The surface this binder covers is largely hydrophobic. It lies on a BD-FAE-like domain-containing protein from Pseudomonadota, where a leucine-rich stretch near the N-terminus sits beside a proline and a phenylalanine from a loop much later in the chain. The binder, a helical miniprotein of 67 residues, rests its second and third helices on this patch. All structures and binding outcomes here come from computation, not measurement.

Target sequence: MTSRTSHVRARRWRAPAWAASLVALTGCTPAGLLNGLDRLTPGGDGAARVVRGAAYGADERQRLDVWAPTARRYKGEKLPVVLFFYGGGWDSGSRGDYGFAGAAYAGQGFVAVVPDYRLVPTVRFPAFLEDGALAVRWARDHAARYGGDPERITLAGHSAGGYIAGMLALDRHWLAGAGVDHRTIKAAALLAAPLDFAPFTDHRSRNAFGQWTAVADTQPISFARADAPPLFLAHGTADRVVYPRNSQRLAARLQSLGAPVSLRLYPGANHTDLVVSLARPFRGKTPALAESAAFLRSASSPPTSGRSE

Starting binder: SEREKFERTLRRYMKELDRLLKDFSEYERKQFKMLFEFVNPQNLRYLNTLMRLVRKLVRVMKRRRRQ

This is the structural model for those sequences.
Amino acid sequence: MTSRTSHVRARRWRAPAWAASLVALTGCTPAGLLNGLDRLTPGGDGAARVVRGAAYGADERQRLDVWAPTARRYKGEKLPVVLFFYGGGWDSGSRGDYGFAGAAYAGQGFVAVVPDYRLVPTVRFPAFLEDGALAVRWARDHAARYGGDPERITLAGHSAGGYIAGMLALDRHWLAGAGVDHRTIKAAALLAAPLDFAPFTDHRSRNAFGQWTAVADTQPISFARADAPPLFLAHGTADRVVYPRNSQRLAARLQSLGAPVSLRLYPGANHTDLVVSLARPFRGKTPALAESAAFLRSASSPPTSGRSE
Amino acid sequence: SEREKFERTLRRYMKELDRLLKDFSEYERKQFKMLFEFVNPQNLRYLNTLMRLVRKLVRVMKRRRRQ
Repeated sequence: MTSRTSHVRARRWRAPAWAASLVALTGCTPAGLLNGLDRLTPGGDGAARVVRGAAYGADERQRLDVWAPTARRYKGEKLPVVLFFYGGGWDSGSRGDYGFAGAAYAGQGFVAVVPDYRLVPTVRFPAFLEDGALAVRWARDHAARYGGDPERITLAGHSAGGYIAGMLALDRHWLAGAGVDHRTIKAAALLAAPLDFAPFTDHRSRNAFGQWTAVADTQPISFARADAPPLFLAHGTADRVVYPRNSQRLAARLQSLGAPVSLRLYPGANHTDLVVSLARPFRGKTPALAESAAFLRSASSPPTSGRSE
Repeated sequence: SEREKFERTLRRYMKELDRLLKDFSEYERKQFKMLFEFVNPQNLRYLNTLMRLVRKLVRVMKRRRRQ
């Protein structure tokens, strides 16, 4: 009971959106501190935030940032696009706190879109999936303005954000509801994602999904299909928050259907190590950034590029 | 041993952090200390680098709180 009371009140966004953005530069949330350390690390990723808080819908949380590479070798190129969905149990997180992830993928040669999405308890499933789909529509319609190739849109996410990316890639319903053809998504990278996690045994998943009676509808593994876009699934073997079985089971299901999938298990890595590895001070902790970026780039390339090699 | 040197250095840094963050909330202090859980205990060089970055971050935060 006390945990329900505390997490029901965990996010009270009564402050204006600009106030939340200011905290992101020096914020004391774990992600905010990682972002602060990343921004203070010498050298940088060769990336800049080129859009701050663009609206992709009417709600205050339906805003996104865009990060793009600054290195001259990318000038004039049409780059693959990645939408990065952050984690936080569907009840926390902000695009400002995850600037380090946007910068990381932009430094890998992507136009990186980092959306906010509406949070529990203000909303519940499926609102954050509807938001994710609208963010994909925004990227399809606008990423070219910032050097992105609308024919090379990909998804990435960690934990709860990996869930969002997984559902958008696997269940055609959400993109169709936003007027987006499901084939718009060329690949997805799911980092430590909950993909097969019913029944709900923790307060965050109960709060996000517990009202939904058809439980299978909430689970990404229910929507595995032979014509799924290529998926990169990565997990730490020491993850006790989202067990590695989530990635292993989805990989096995996709393999049995003949769908393209890559599974990477990182020995000894825990739940947070995969997203921590996106921040420059900790980038050596796992190869999650380099491997997911390489996968997304190859899988989104035109068919004559030899992407199967 | 290197493990022993790592642990001694970490204890020294935690005491320094307590001093640096004396005017910060208990939650904030806990969050800063959690950053050090990400360092491989066999990698003293990364521990030292992390502490340098944390000192810089704390200075930035203190300046902004005065404004």

Each step makes one or more replacements in the reference, meaning the best design so far. Replaced residues always belong to the binder.

## Step 1: L57->I

L57, in helix 3, lies against target G36, L37 and L40. Is L57->I predicted to improve, impair or maintain binding?

It likely impairs binding, by a wide margin, and the variant cannot be placed reliably on the target. Isoleucine is as hydrophobic as leucine but branches next to the backbone, so shape probably matters here.

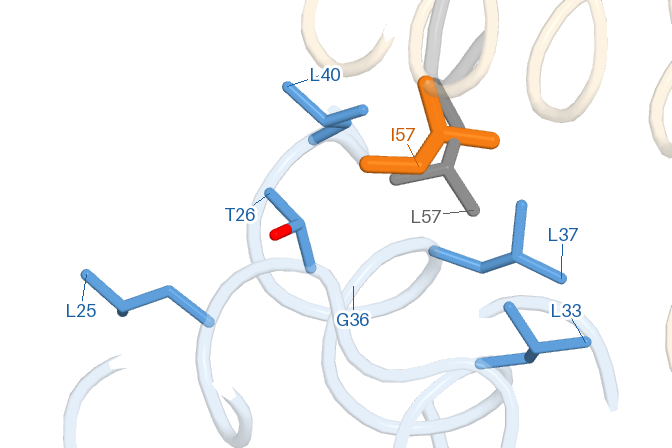
L57->I overlaid on the reference pose near target G36, L37 and L40, with the old side chain gray, the new one orange and target residues blue. Here and below, any dashes link polar atoms that lie close in one sampled model; the text follows the consensus of the predictions, so the two can differ.

## Step 2: L57->E

The same leucine, resting on target G36, L37 and L40, now becomes an acid. Does L57->E give a better, worse or equivalent binder in the prediction?

A far worse one, with no dependable binding arrangement. A carboxylate among leucines would give up water without gaining a polar partner, which may add to the cost of losing leucine's shape.

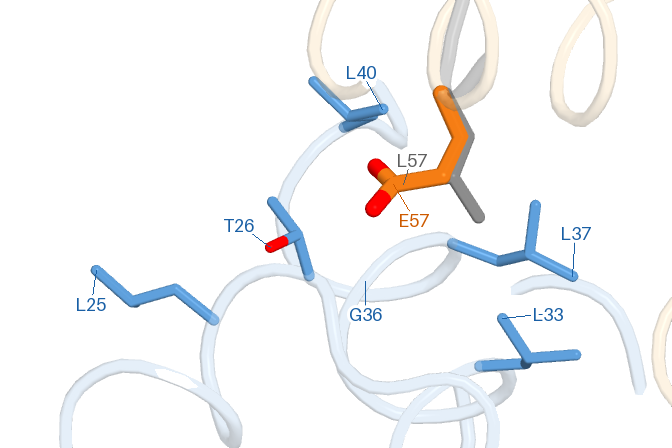
L57->E overlaid on the reference pose near target L33, L37 and L40.

## Step 3: F38->M and M61->Y

F38 in helix 2 contacts target V276 and F282, while M61 in helix 3 meets target T26. Are F38->M and M61->Y together favourable or unfavourable for predicted binding?

They are strongly unfavourable, and the binder's position becomes uncertain. Losing a flat ring at 38 or adding a bulky one at 61 could each spoil the fit.

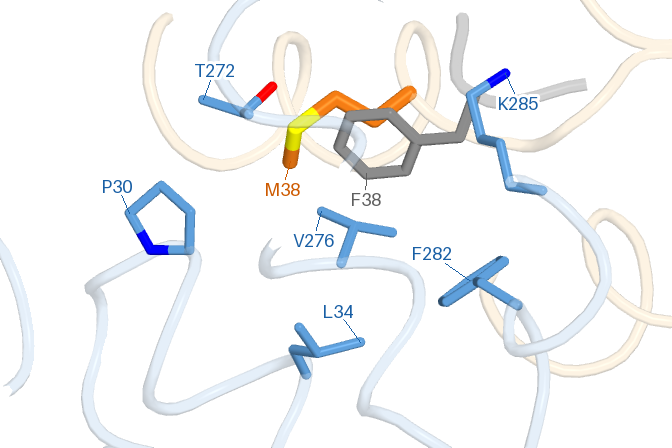
F38->M near target V276 and F282.

## Step 4: F32->Y and L53->F

F32 in helix 2 leans on target L33, and L53 in helix 3 touches target L40 and P281. Is the variant with F32->Y and L53->F expected to outperform the reference?

No, it underperforms badly and yields no trustworthy complex. The added hydroxyl may be poorly placed, or the ring at 53 may be too large. The pair does not tell us which.

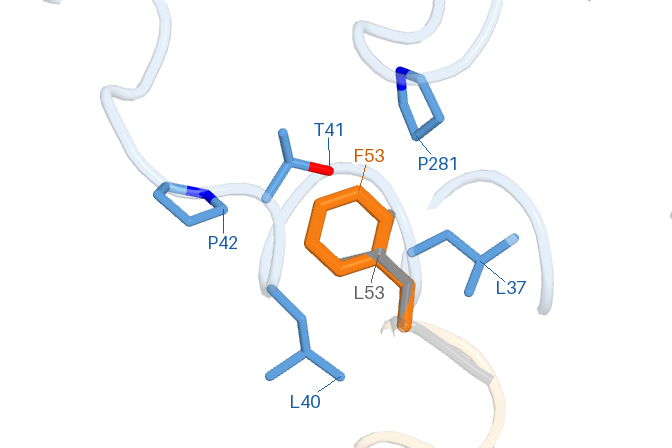
L53->F overlaid on the reference pose near target L37, L40 and P281.

## Step 5: F32->L and V39->M

Besides F32 on target L33, this step involves V39 in helix 2, which only grazes target F282. Do F32->L and V39->M compromise modelled binding?

Yes, severely, and no clear pose emerges. Both replacements are hydrophobic, so the trouble may be one of size, with less side chain at 32 and more at 39.

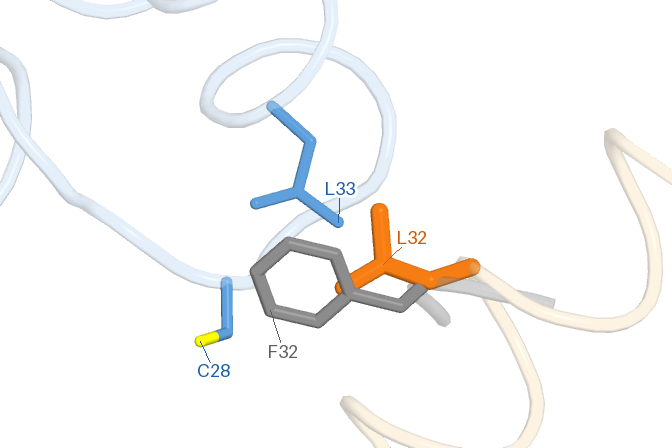
F32->L near target C28 and L33.

## Step 6: K15->D and L57->Y

K15, in helix 1, has no lasting contact with the target, whereas L57 sits on target G36, L37 and L40. With K15->D and L57->Y, would predicted binding suffer?

Yes, it would suffer greatly, leaving the placement unresolved. Given the earlier sensitivity of position 57, the bulky tyrosine is the natural suspect, though the charge reversal at 15 could also disturb the binder.

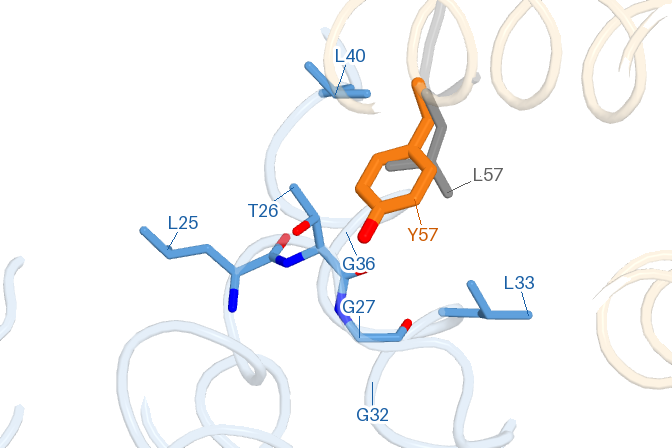
L57->Y overlaid on the reference pose near target L33, G36 and L40.

## Step 7: L53->I and L57->N

These leucines lie a turn apart and share target L40, with L53 also reaching target P281 and L57 target G36 and L37. Should L53->I with L57->N improve, impair or maintain computed binding?

They likely impair it heavily, and the model settles on no reliable complex. Reshaping one leucine and making the other polar plausibly breaks up a continuous nonpolar ridge.

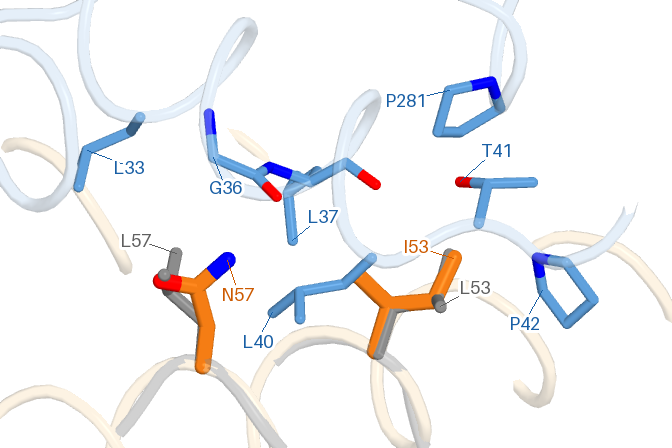
L53->I and L57->N overlaid on the reference pose near target L37, L40 and P281.

## Step 8: R64->Q

R64, near the end of helix 3, lies along target L25 and T26. Is the R64->Q variant predicted to be a better, worse or equivalent binder?

It is worse, and its position on the target is doubtful. Glutamine is shorter and uncharged, so arginine's reach or its charge may matter at this edge.

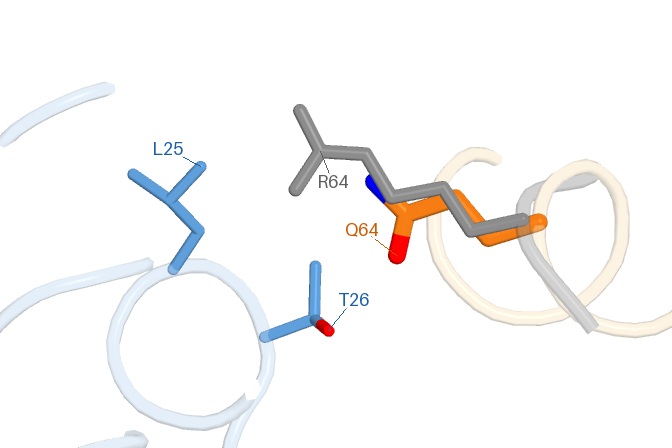
R64->Q overlaid on the reference pose near target L25 and T26.

## Step 9: L17->F

L17 belongs to helix 1 and makes no consistent contact with the target. Is L17->F expected to be favourable or unfavourable for binding?

Unfavourable, with no well-defined pose. Interface contacts do not explain this, although a larger side chain might disturb how the binder's own helices fit together.

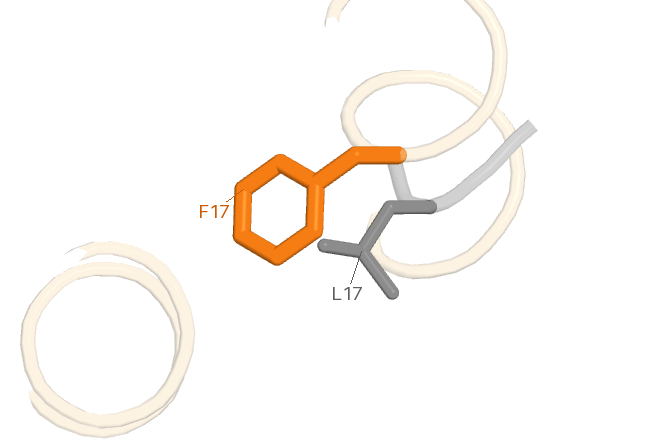
L17->F, with no target residue close enough to be drawn.

## Step 10: L35->W and R64->N

L35 in helix 2 nestles against target L33 and L37, and R64 meets target L25 and T26. Does the variant with L35->W and R64->N outperform the reference in modelled binding?

No, it falls far behind and cannot be positioned with confidence. Tryptophan may crowd the target's leucines, while asparagine, like glutamine before it, lacks arginine's length and charge.

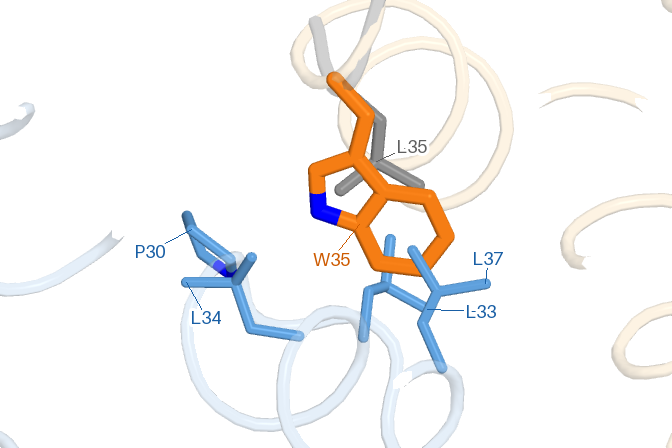
L35->W overlaid on the reference pose near target L33 and L37.

## Step 11: L53->V

L53 spans two parts of the target, touching L40 in a helix and P281 in a loop. Does L53->V compromise predicted binding?

Yes, drastically, and no credible arrangement is found. Valine is shorter and branches at the first side-chain carbon. Together with the variants carrying phenylalanine and isoleucine here, this suggests a site that needs leucine's particular shape.

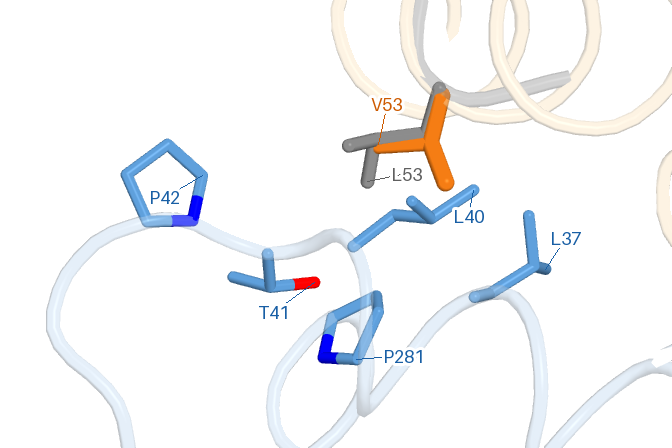
L53->V overlaid on the reference pose near target L40 and P281.

## Step 12: Y27->E

Y27 in helix 2 brushes target C28, T29 and P30. If Y27->E is made, is binding expected to suffer?

Yes, it suffers, and the pose becomes uncertain. Such light contacts explain little, but an acid may suit this uncharged spot less well than an aromatic ring.

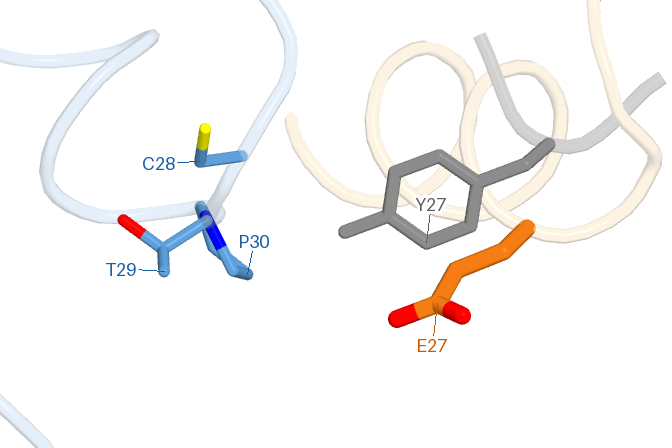
Y27->E near target C28, T29 and P30.

## Step 13: Q31->N

Q31 in helix 2 rests on target P30. Is Q31->N predicted to improve, impair or maintain binding?

It likely improves binding by a wide margin, and the variant becomes the reference. N31 keeps the contact with target P30 and adds a hydrogen bond to the backbone of target C28. Binder F24 now also meets target C28, and binder L57 reaches target L33. Being one carbon shorter, asparagine seems to place its amide within bonding range while letting the surfaces fit more closely.

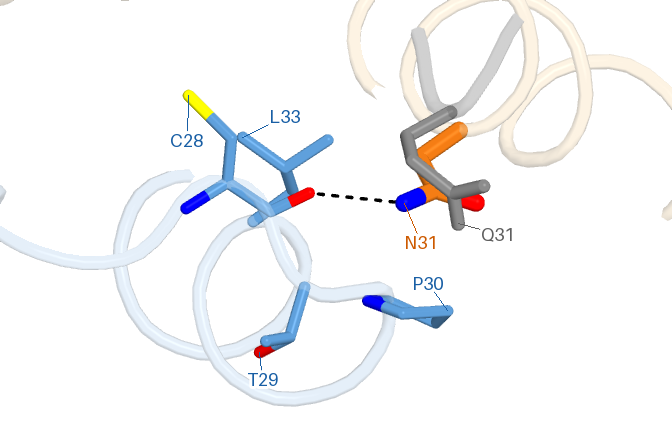
Q31->N near target C28, T29 and P30.

## Step 14: L35->R and Y46->I

L35 lies on the target's leucine patch. Y46, in helix 3, contacts target P281 and F282 and forms a hydrogen bond to the P281 backbone. Do L35->R and Y46->I give a better, worse or equivalent binder in the prediction?

A far worse one, without a dependable pose. Arginine brings charge to a greasy surface, and isoleucine cannot make tyrosine's hydrogen bond. Either could contribute.

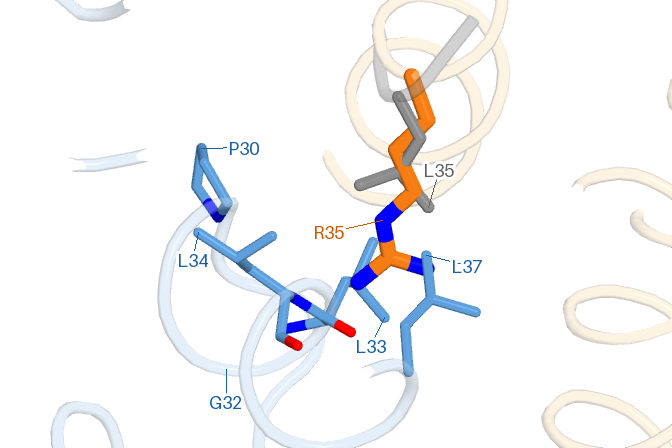
L35->R overlaid on the reference pose near target L33, L34 and L37.

## Step 15: V60->Q and M61->V

Late in helix 3, V60 skims target L22, and M61 now sits against target G27. Are V60->Q and M61->V favourable or unfavourable for computed binding?

They are favourable, and both are carried into the new reference. Q60 lies against target L40, which binder K56 no longer does, while V61 makes only faint contact with target C28. Glutamine's longer chain may cover L40 while its amide stays in water, and valine may relieve crowding, but neither effect is isolated.

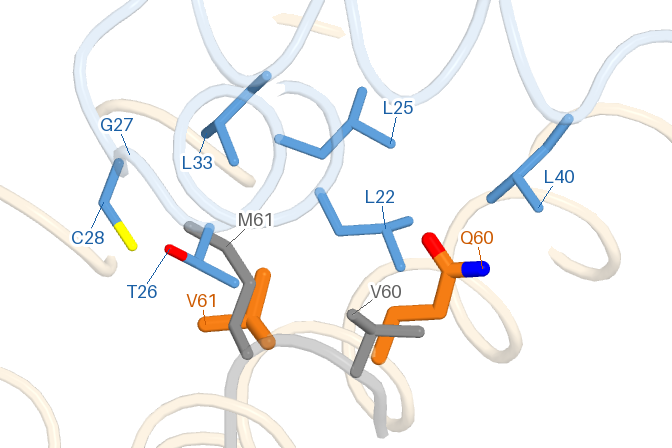
V60->Q and M61->V near target L22, G27, C28 and L40.

## Step 16: V61->M and R64->A

In this reference, V61 grazes target C28 and R64 grazes target L22. Is the variant with V61->M and R64->A predicted to outperform it?

No, it underperforms. The restored methionine contacts target C28 and L33, while A64 has no stable contact with the target. Extra contact at 61 is thus not enough to help this pair. Losing arginine may be the cost, as in step 8, or methionine may fit less comfortably than valine.

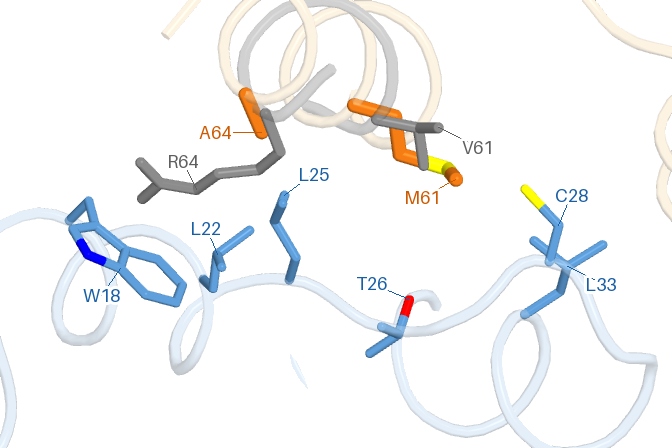
V61->M and R64->A near target L22, C28 and L33.

## Step 17: E37->V and Y46->E

E37 in helix 2 has no regular partner on the target. Y46 touches target F282 and bonds to the backbone of target P281. Do E37->V and Y46->E compromise modelled binding?

No, they are an improvement, and both are kept. E46 lies against target K285 and forms a salt bridge with it, while V37 lightly touches target T272.

The whole binder also shifts. Its N31 gives up target P30 and the hydrogen bond to target C28, resting against C28 instead. Binder L35 trades target L37 for L34, and binder F38 gains target P30. The charge pair is a plausible source of the gain, but it cannot be separated from V37 or the new pose.

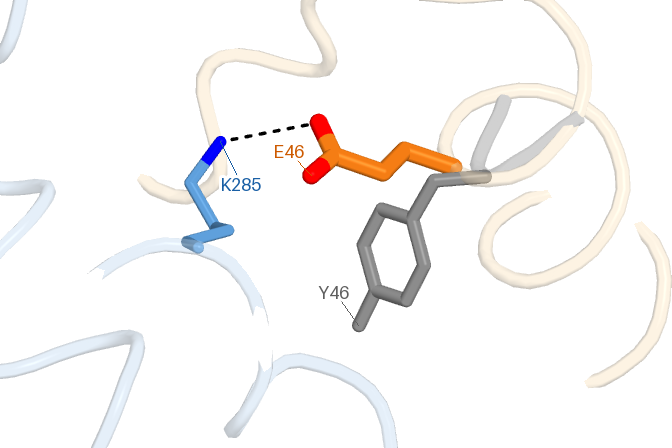
Y46->E near target K285, with the old binder overlaid on the new pose.

## What this target wants

The best design overall comes from step 17 and carries Q31->N, E37->V, Y46->E, V60->Q and M61->V. It is predicted to bind far better than the start, with a confidently modelled interface.

Final binder: SEREKFERTLRRYMKELDRLLKDFSEYERKNFKMLFVFVNPQNLRELNTLMRLVRKLVRQVKRRRRQ

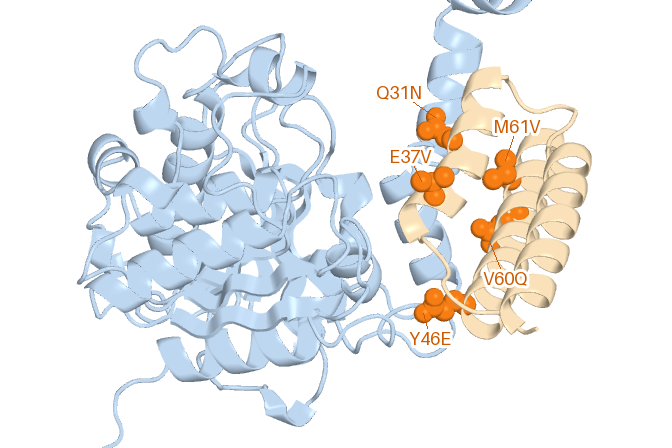
The final complex, with the target pale blue, the binder pale orange and side chains that differ from the start as orange spheres.

The predictions favor a closely fitted hydrophobic centre. Binder L53 and L57 cover target L37 and L40, and the evidence for leucine is clearest at these two positions. Binder F32 and L35 cover target L33, and binder F38 reaches from target P30 and L34 to T272 and V276, although these three were only replaced in pairs. Binder V39, T49 and L50 surround target F282.

Around that centre, the predictions favor well-placed polar groups. Asparagine at 31, beside target C28, gives the only large gain from a single replacement. Glutamate at 46 pairs with target K285, in a design that also has valine at 37. Binder N40 forms a hydrogen bond with target D273, and binder K56 with the backbone of target L40. Glutamine at 60 and valine at 61 are favored as a pair.

The predictions argue against charge, extra bulk or branching next to the backbone in the leucine centre. They also disfavor an acid at 27, shortening R64 and enlarging L17, even though that last residue lies away from the interface.